Antibody Fv designs against the Enterococcus copper resistance protein CopZ

Target, CopZ: MEKTVEMAGLSCEGCAANVRERFEAVAGVQSVSIDLSRKTATVTSDQVVDKAALDQALADTKYKIVNELA

Starting design, with heavy and light chains each numbered sequentially: VH: QVQLQESGPGLVKPSETLSLTCTVSGYSIEDIAELGWIRQPPGKGLEWIGSIVDDGFTLYNPSLKTRVTISVDTSKNQFSLKLSSVTAADTAVYYCARSYDGEYADEEEDIHAFDIWGQGTMVTVSS VL: QSALTQPPSASGSPGQSVTISCTGTSSNIGGYSFVSWYQQHPGKAPKLMIYEDSKRPSGVPDRFSGSKSGNTASLTVSGLQAEDEADYYCSSWDENYGGVFGGGTKLTVL

Predicted starting complex, target first:
Amino acid sequence: MEKTVEMAGLSCEGCAANVRERFEAVAGVQSVSIDLSRKTATVTSDQVVDKAALDQALADTKYKIVNELA
Amino acid sequence: QVQLQESGPGLVKPSETLSLTCTVSGYSIEDIAELGWIRQPPGKGLEWIGSIVDDGFTLYNPSLKTRVTISVDTSKNQFSLKLSSVTAADTAVYYCARSYDGEYADEEEDIHAFDIWGQGTMVTVSS
Amino acid sequence: QSALTQPPSASGSPGQSVTISCTGTSSNIGGYSFVSWYQQHPGKAPKLMIYEDSKRPSGVPDRFSGSKSGNTASLTVSGLQAEDEADYYCSSWDENYGGVFGGGTKLTVL
């Protein structure tokens, strides 16, 4: 399964790495790809991962999901 | 006029901890997206040691990760490097650098690269 | 070991063009990470010349240009001048290793 979200707050390569690590810790997530030029994250998973689970992984950070794309 | 300057001892004994501080002037460290440490052994290339980003998240070169700590002191506008258990292989010029936050680029975009570097400080590991 | 491969040296005569290659993998240059290029004169700190694969910071002459295709990035220096003699490093972000640099290219102006 794949889910792509548009992100706010991705201002650096280390910022992208932070988001990737946080999303990878969500249950069922197998891999995460950050496209820094498009400001998107693509989450590959073996179970349903909804926006709420991803939002919770970003708690207490400046990073936000602003749209779900796919 | 953002400036970065490294400071710390130039000579460190083997097995001890290398400790460096980068002082940022002309800008608040809280407004910089990424702060990094890079080193260069004499006559050799550049090696990224690690970075700290604006929420306190640290990233380390996996080859150094068990020995590296990067931290920030916002009240002093400084960030620091500690590298433990040093050997002669850790002899290098150490640079601090920052990633762009929009204020200093012509296009007012994030640069996603180290656009400002300190002058570097030589650290020699020797008995 | 450098994660990115550069030729150890390059040369050209004044007024000519030279291109320095930087080859990585799909986990860095070939992925979604940006390539940057740094110039370093002897005894000096590196200076950012190219960011986001092909963009120049303010104050960098337009005779410096960058490009990327697949796993390979290139820095082209046209209209070579004596002050262009320096070491040049490419850099990218690797999914697994974080910040990575090429081994450096010593550019000589003949």
């Amino acid at each position: 399964m794949e889910k792509t979200v548009e992100m706010a707050g991705l201002s650096c390569e280390g910022c992208a790495a932070n988001v990737r690590e946080r999303f990878e810790a969500v249950a069922g997530v197998q891999s995460v790809s950050i496209d820094l030029s498009r400001k998107t994250a693509t989450v590959t998973s073996d179970q349903v991962v909804d926006k709420a689970a991803l939002d919770q992984a970003l708690a207490d950070t400046k990073y936000k999901i602003v749209n779900e794309l796919a | 006029q953002v400036q970065l300057q490294e400071s710390g001892p130039g000579l460190v004994k083997p097995s001890e901890t290398l400790s460096l501080t980068c002082t940022v002037s002309g800008y608040s460290i809280e407004d910089i997206a990424e702060l990094g440490w890079i080193r260069q052994p004499p006559g050799k290339g550049l090696e990224w040691i690690g970075s700290i980003v604006d929420d306190g998240f640290t990233l380390y070169n996996p080859s150094l990760k068990t020995r590296v700590t990067i931290s920030v002191d916002t009240s002093k506008n400084q960030f620091s490097l500690k590298l433990s258990s040093v050997t002669a292989a850790d002899t290098a010029v150490y640079y601090c650098a920052r990633s762009y936050d929009g204020e200093y680029a012509d296009e007012e975009e994030d640069i996603h690269a180290f656009d400002i570097w300190g002058q570097g400080t030589m650290v020699t590991v020797s008995s | 070991q450098s994660a990115l491969t550069q030729p150890p040296s390059a040369s050209g005569s004044p007024g000519q063009s030279v291109t320095i290659s930087c080859t990585g993998t799909s986990s860095n240059i070939g992925g979604y990470s940006f390539v940057s290029w740094y110039q370093q004169h002897p005894g000096k700190a590196p200076k950012l010349m190219i960011y986001e694969d092909s963009k120049r910071p303010s104050g960098v002459p337009d005779r410096f240009s960058g490009s990327k295709s697949g796993n390979t990035a290139s820095l082209t220096v046209s209209g070579l001048q004596a002050e262009d003699e320096a070491d040049y490093y490419c850099s990218s972000w690797d999914e697994n290793y974080g910040g990575v640099f090429g081994g450096g290219t010593k550019l000589t102006v003949l």

All structures and effects are computed rather than measured, with each outcome resting on a score for the predicted interface.

1. Problem: The starting design is the initial template, the running best against which changes are judged. What do heavy H112Y and light E95T do to it? Solution: They are predicted to be beneficial, and this design becomes the template. In CDR-H3, His112 hydrogen-bonds to the target's Ser11 backbone and packs against Ser11 and Leu36. Tyr112 keeps that packing, adds Cys12, and bonds instead to the Leu10 backbone and Lys39. Light Thr95 preserves glutamate's backbone hydrogen bond to target Arg20. Tyrosine's longer reach plausibly helps, though neither change is tested alone.

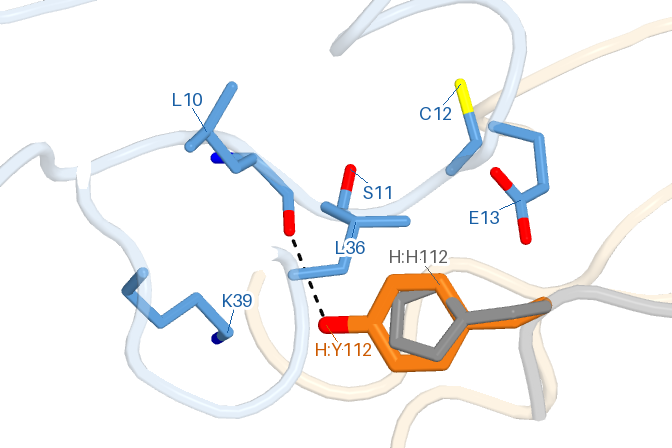
Heavy H112Y near target Leu10, Ser11 and Lys39, with the old side chain gray, the new one orange and target residues blue. In every panel, a dashed line is a polar contact in that particular model; only those that persist from model to model count as bonds in the text.

2. Problem: How does the template respond to heavy D110E and light Y32F/F34P? Solution: The combination is predicted to destabilize the complex severely. In the template, heavy Asp110 forms a salt bridge with target Lys39, light Tyr32 lies against target Ile34 and Asp35, and light Phe34 covers target Leu36 and Ser37 while its backbone bonds to Glu13. The variant cannot be placed reliably. Proline lacks a backbone NH and might disrupt CDR-L1, but the cause is unresolved.

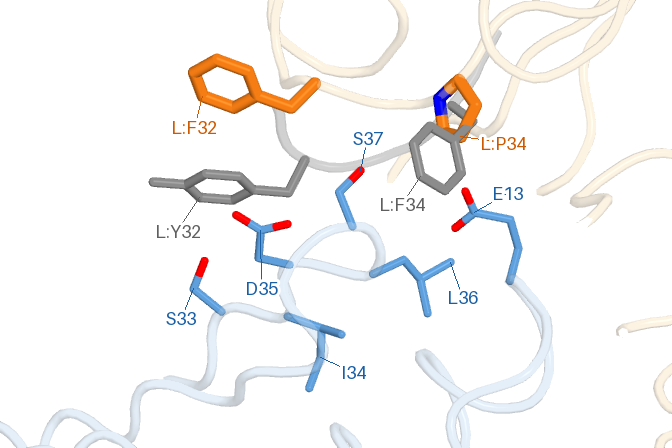
Light Y32F/F34P beside target Glu13, Asp35, Leu36 and Ser37.

3. Problem: What follows from heavy A33E with light S33H/W93S? Solution: This design is predicted to bind more weakly. Heavy Glu33 adds a hydrogen bond to target Ser11 and a salt bridge to Lys62, although heavy Asp101 loses its own bridge to that lysine. Light His33 gains a bond to target Glu13. Light Ser93, however, reaches only Glu13, whereas tryptophan also covers Gly14 and Ala17. The new polar contacts may not repay that lost helix packing.

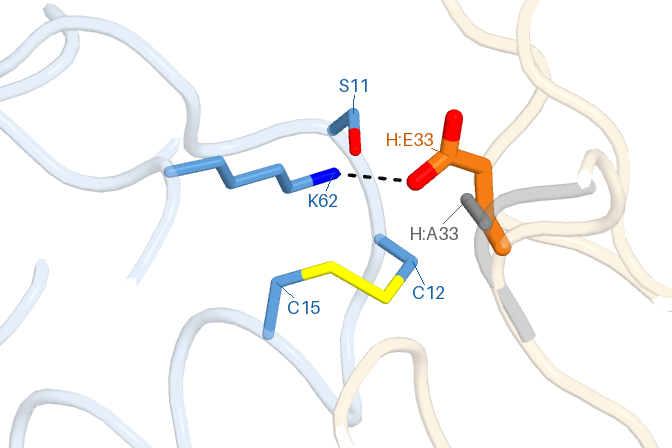
Heavy A33E near target Ser11, Cys12 and Lys62.

4. Problem: Is heavy F57Y with light F34H/W93I superior or inferior? Solution: It is far inferior by the score. Heavy Phe57 normally rests on target Asn18 and Glu21, while light Phe34 and Trp93 flank target Glu13. No dependable binding geometry emerges for the variant. Replacing both light-chain aromatics may remove too much packing, but there are no new contacts to confirm this.

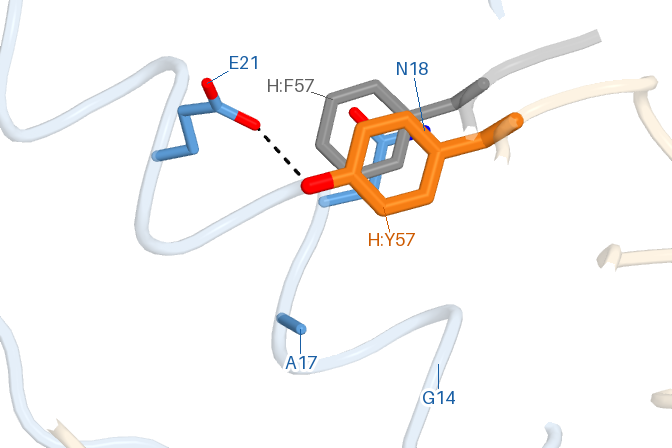
Heavy F57Y beside target Ala17, Asn18 and Glu21.

5. Problem: What is the effect of heavy F57Y/L59N/D101S? Solution: The changes are predicted to stabilize the complex and are carried into the template. In CDR-H2, Tyr57 adds packing on target Ala17 and a hydrogen bond to Glu21, while Asn59 only grazes Gly14 and Ala17, where leucine packs. Ser101 gives up aspartate's bonds to target Ser11 and Lys62, but heavy Glu103 takes over the salt bridge, and heavy Val53 gains contact with target Cys12. The tyrosine hydroxyl is a plausible contributor, though the credit cannot be divided.

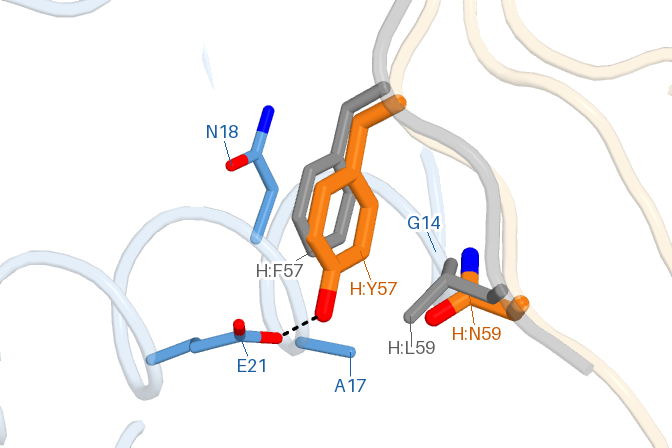
Heavy F57Y/L59N near target Gly14, Ala17, Asn18 and Glu21.

6. Problem: How do heavy Y57K/Y100R and light Y32H fare? Solution: Together they are predicted to be deleterious. Heavy Lys57 forms a salt bridge with target Glu21 but packs only on Asn18. Heavy position 100 remains marginal at target Ser11, light His32 keeps target Asp35 but loses Ile34, and heavy Glu103 no longer pairs with target Lys62. Complementary charge may be a poor trade for aromatic coverage.

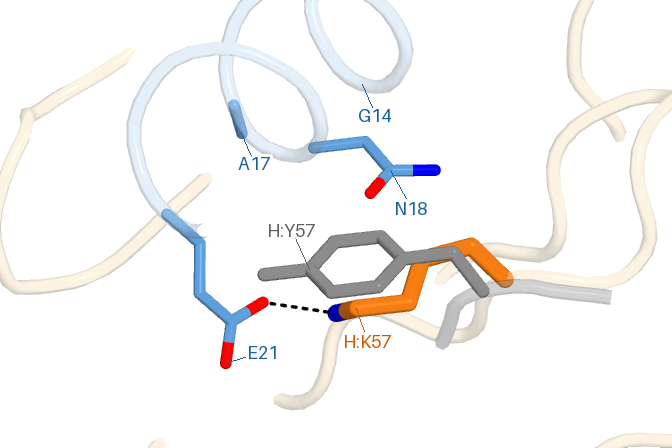
Heavy Y57K beside target Asn18 and Glu21.

7. Problem: What happens with heavy E34N/Y100L and light F34Y? Solution: The design is predicted to bind much more weakly. Heavy Glu34 normally contacts target Cys12 and bonds to the Gly14 backbone, heavy Tyr100 only brushes target Ser11, and light Phe34 lies on target Leu36 and Ser37. Asparagine may be too short, or the added hydroxyl may crowd the interface. The modelled complex is too uncertain to decide.

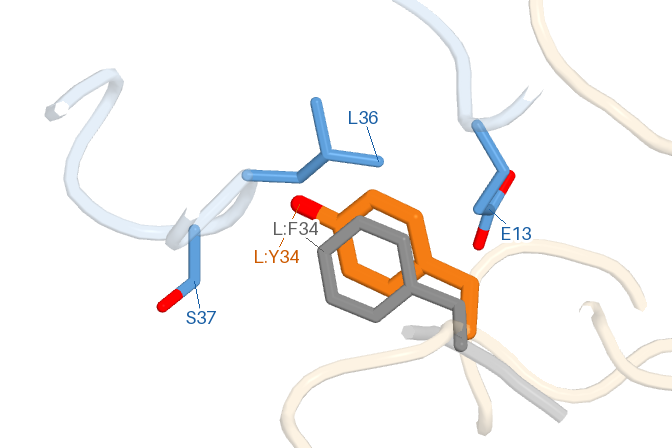
Light F34Y near target Glu13, Leu36 and Ser37.

8. Problem: What does heavy Y57L do alone? Solution: It is predicted to destabilize the complex. Leucine retains target Asn18 but loses the packing on Ala17 and Glu21 and the hydrogen bond to Glu21. This isolated change suggests that the helix favors tyrosine's broad ring and polar tip over a smaller hydrophobic side chain.

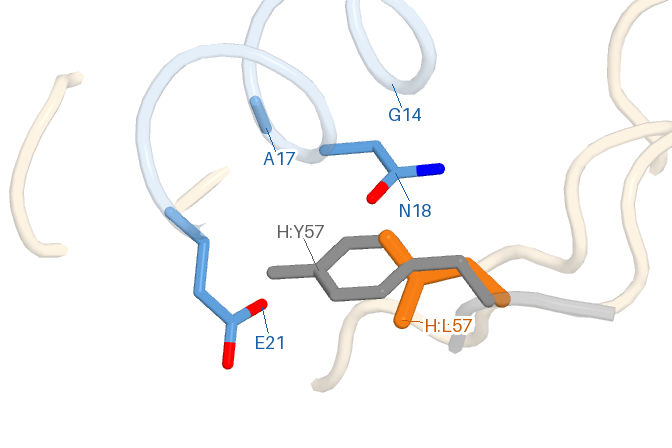
Heavy Y57L beside target Ala17, Asn18 and Glu21.

9. Problem: Where does heavy A33L/D55N/S101D stand against the template? Solution: It is inferior by the score. Leu33 contacts target Ser11 and Cys12 just as alanine does, Asn55 keeps the hydrogen bond to target Asn18, and Asp101 makes no consistent contact. Meanwhile, target Lys62 loses its packing with heavy Asp54 and its bridge to heavy Glu103. The added bulk in CDR-H1 may displace neighboring loops.

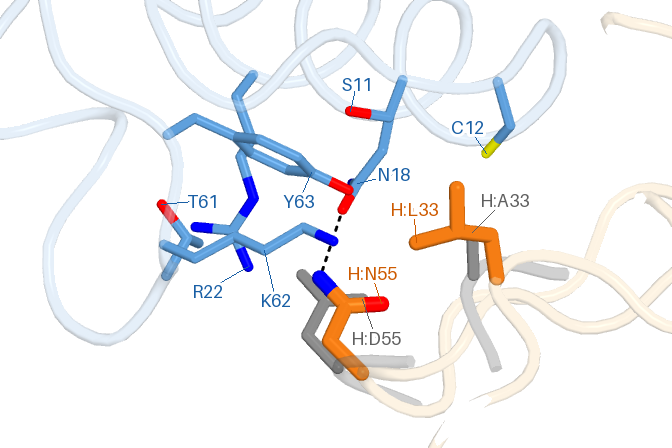
Heavy A33L/D55N near target Ser11, Cys12, Asn18 and Lys62.

10. Problem: What results from heavy Y112A? Solution: The change is predicted to be deleterious. Alanine scarcely reaches target Ser11 and Cys12, and abandons Leu10, Leu36 and Lys39. The heavy Glu103 bridge to target Lys62 and the light Thr95 bond to target Arg20 also vanish, suggesting that tyrosine helps seat the whole Fv.

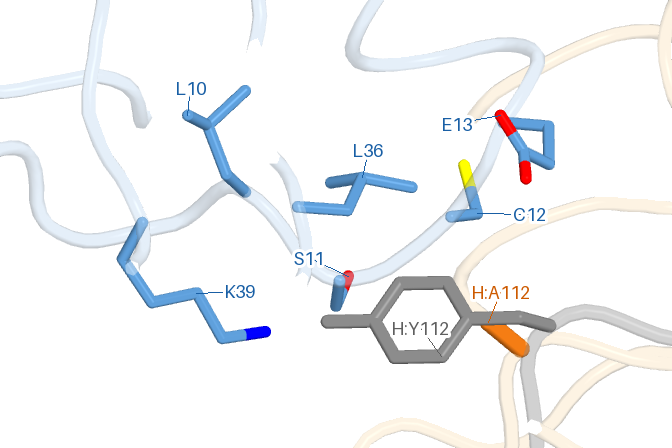
Heavy Y112A near target Ser11, Cys12 and Leu36.

11. Problem: And with heavy Y112Q? Solution: Weaker binding is predicted. Glutamine keeps only the packing on target Leu36, reproducing neither of tyrosine's hydrogen bonds, and heavy Glu103 again loses target Lys62. A flexible polar side chain apparently cannot replace the ring against this loop.

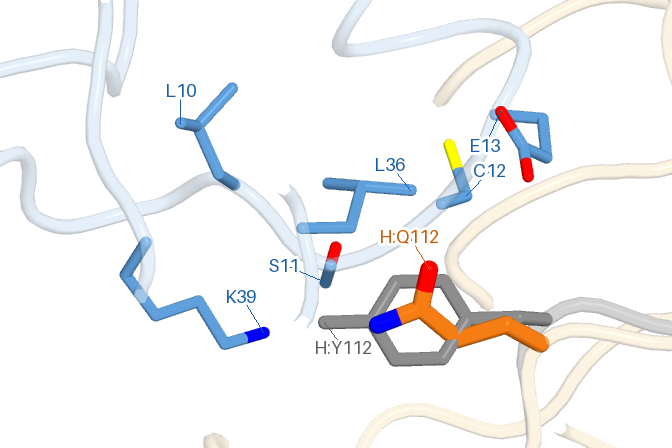
Heavy Y112Q beside target Leu10, Leu36 and Lys39.

12. Problem: What do heavy D55N/S101D do without A33L? Solution: The pair is predicted to be neutral, and the template stays. Asn55 still bonds to target Asn18, so that contact seems not to need a charge. Asp101, like serine, only skims target Ser11. The heavy Glu103 bridge to target Lys62 disappears without evident cost. The comparison implicates A33L in the decline of design 9.

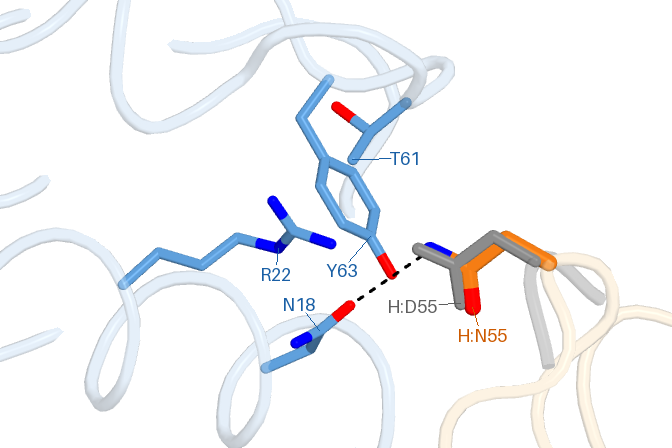
Heavy D55N near target Asn18 and Arg22.

13. Problem: How does heavy A33L/Y112D affect the complex? Solution: Strong destabilization is predicted. Leu33 keeps alanine's contacts. Asp112 touches target Cys12 and bonds to the Glu13 backbone, but loses tyrosine's other partners and sits near Glu13's negative charge. Heavy Glu34 and light Phe34 lose their bonds to target Gly14 and Glu13, respectively, and heavy Asp54 stops packing on target Lys62. Repulsion probably compounds the lost ring and the bulk at heavy position 33.

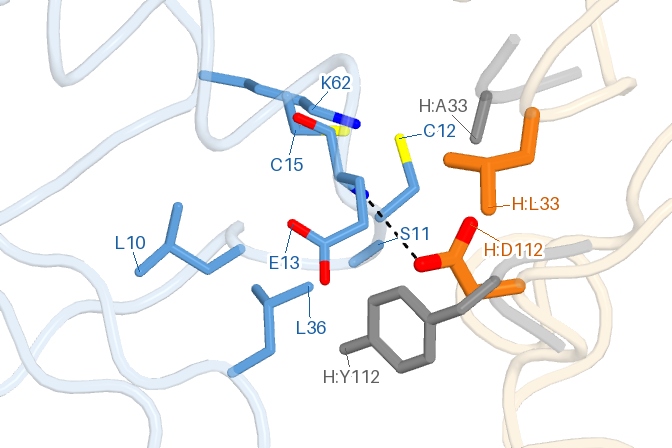
Heavy A33L/Y112D near target Ser11, Cys12 and Glu13.

14. Problem: What is expected of heavy D54F/D110S? Solution: The score is essentially unchanged, so the template is kept. Phe54 trades a salt bridge with target Lys62 for broader packing across Cys15, Lys62 and Tyr63. Ser110 trades the bridge to target Lys39 for a bond to the Ser11 backbone. Heavy Ala105 and Glu107 gain contacts along target Ala8, Gly9 and Ser11, while heavy Glu103 and Tyr112 lose their bonds to the target lysines. Gains and losses appear to cancel.

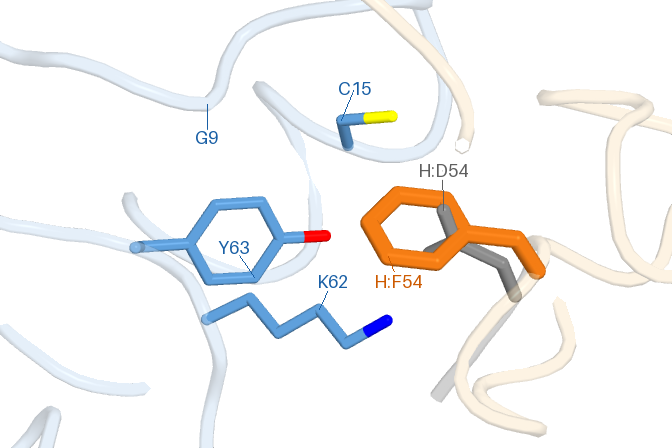
Heavy D54F beside target Cys15, Lys62 and Tyr63.

15. Problem: What does heavy E103Y do alone? Solution: The design is predicted to bind more tightly and becomes the template. This CDR-H3 position exchanges its salt bridge with target Lys62 for packing against Gly9 and Lys62. Heavy Ser101 gains a hydrogen bond to target Ser11, while heavy Tyr112 loses its bond to target Lys39. A ring plausibly suits the exposed glycine backbone and lysine's hydrocarbon stem better than a carboxylate does.

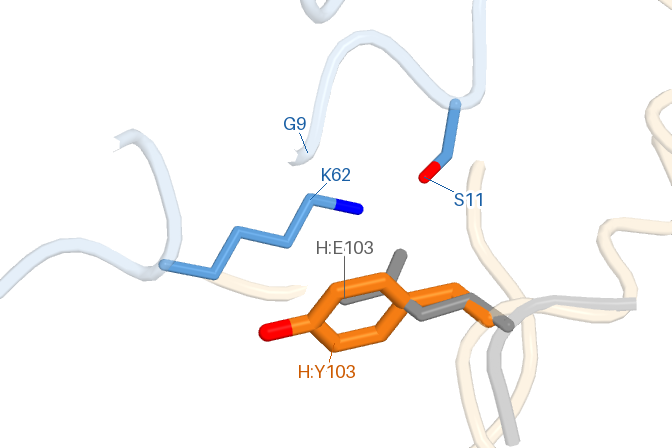
Heavy E103Y near target Gly9, Ser11 and Lys62.

16. Problem: How does heavy Y57F/N59L/Y104G compare? Solution: It is inferior by the score and is not kept. Phe57 loses the bond to target Glu21 and the contact with Ala17, although Leu59 restores packing on Gly14 and Ala17. Gly104 drops tyrosine's slight contact with target Lys62, and heavy Tyr112 regains target Lys39. The missing hydroxyl at position 57 or a looser CDR-H3 could be responsible.

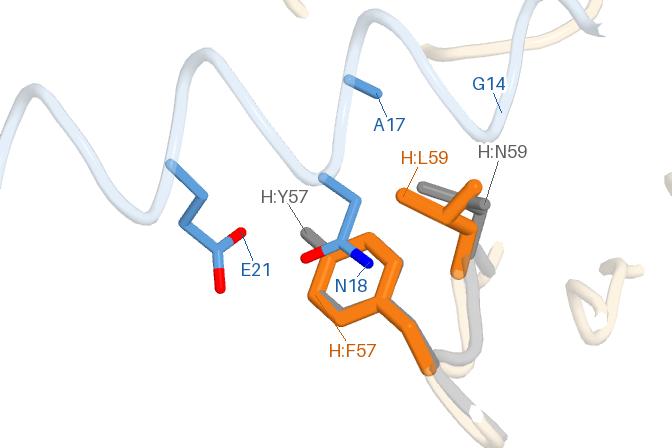
Heavy Y57F/N59L beside target Gly14, Ala17 and Glu21.

Design 15 is the best overall, far superior to the start by the score and with a confidently modelled interface. It carries heavy F57Y/L59N/D101S/E103Y/H112Y and light E95T.

Final sequence: VH: QVQLQESGPGLVKPSETLSLTCTVSGYSIEDIAELGWIRQPPGKGLEWIGSIVDDGYTNYNPSLKTRVTISVDTSKNQFSLKLSSVTAADTAVYYCARSYSGYYADEEEDIYAFDIWGQGTMVTVSS VL: QSALTQPPSASGSPGQSVTISCTGTSSNIGGYSFVSWYQQHPGKAPKLMIYEDSKRPSGVPDRFSGSKSGNTASLTVSGLQAEDEADYYCSSWDTNYGGVFGGGTKLTVL

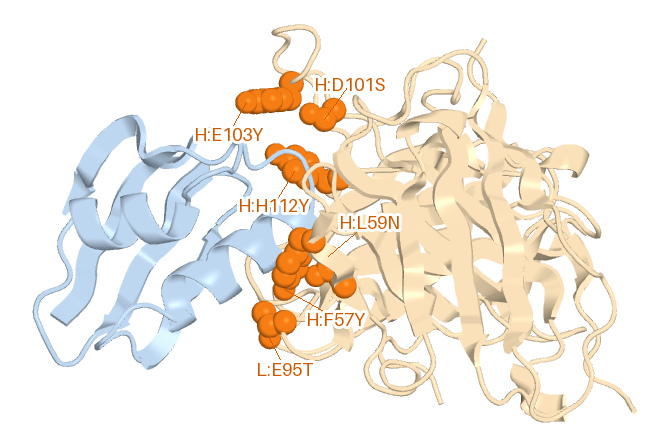
The final complex, with the target pale blue, the binder pale orange and side chains that differ from the start as orange spheres.

Against CopZ, the predictions favor aromatic coverage supported by hydrogen bonds. Single changes support tyrosine at heavy 112 against target Leu10 to Cys12 and Leu36, at heavy 57 against target Ala17, Asn18 and Glu21, and at heavy 103 against target Gly9 and Lys62. Heavy 33 appears to need a small side chain, while heavy 55 accepts aspartate or asparagine opposite target Asn18. Heavy Glu34 and light Phe34 and Trp93, which grip the region around target Glu13 and Gly14, seem worth keeping, though they are only ever changed in combinations. Salt bridges to target Lys39 and Lys62 look replaceable. The predictions disfavor bulk at heavy 33, an acid at heavy 112 near target Glu13, and replacing interface rings with small or flexible side chains.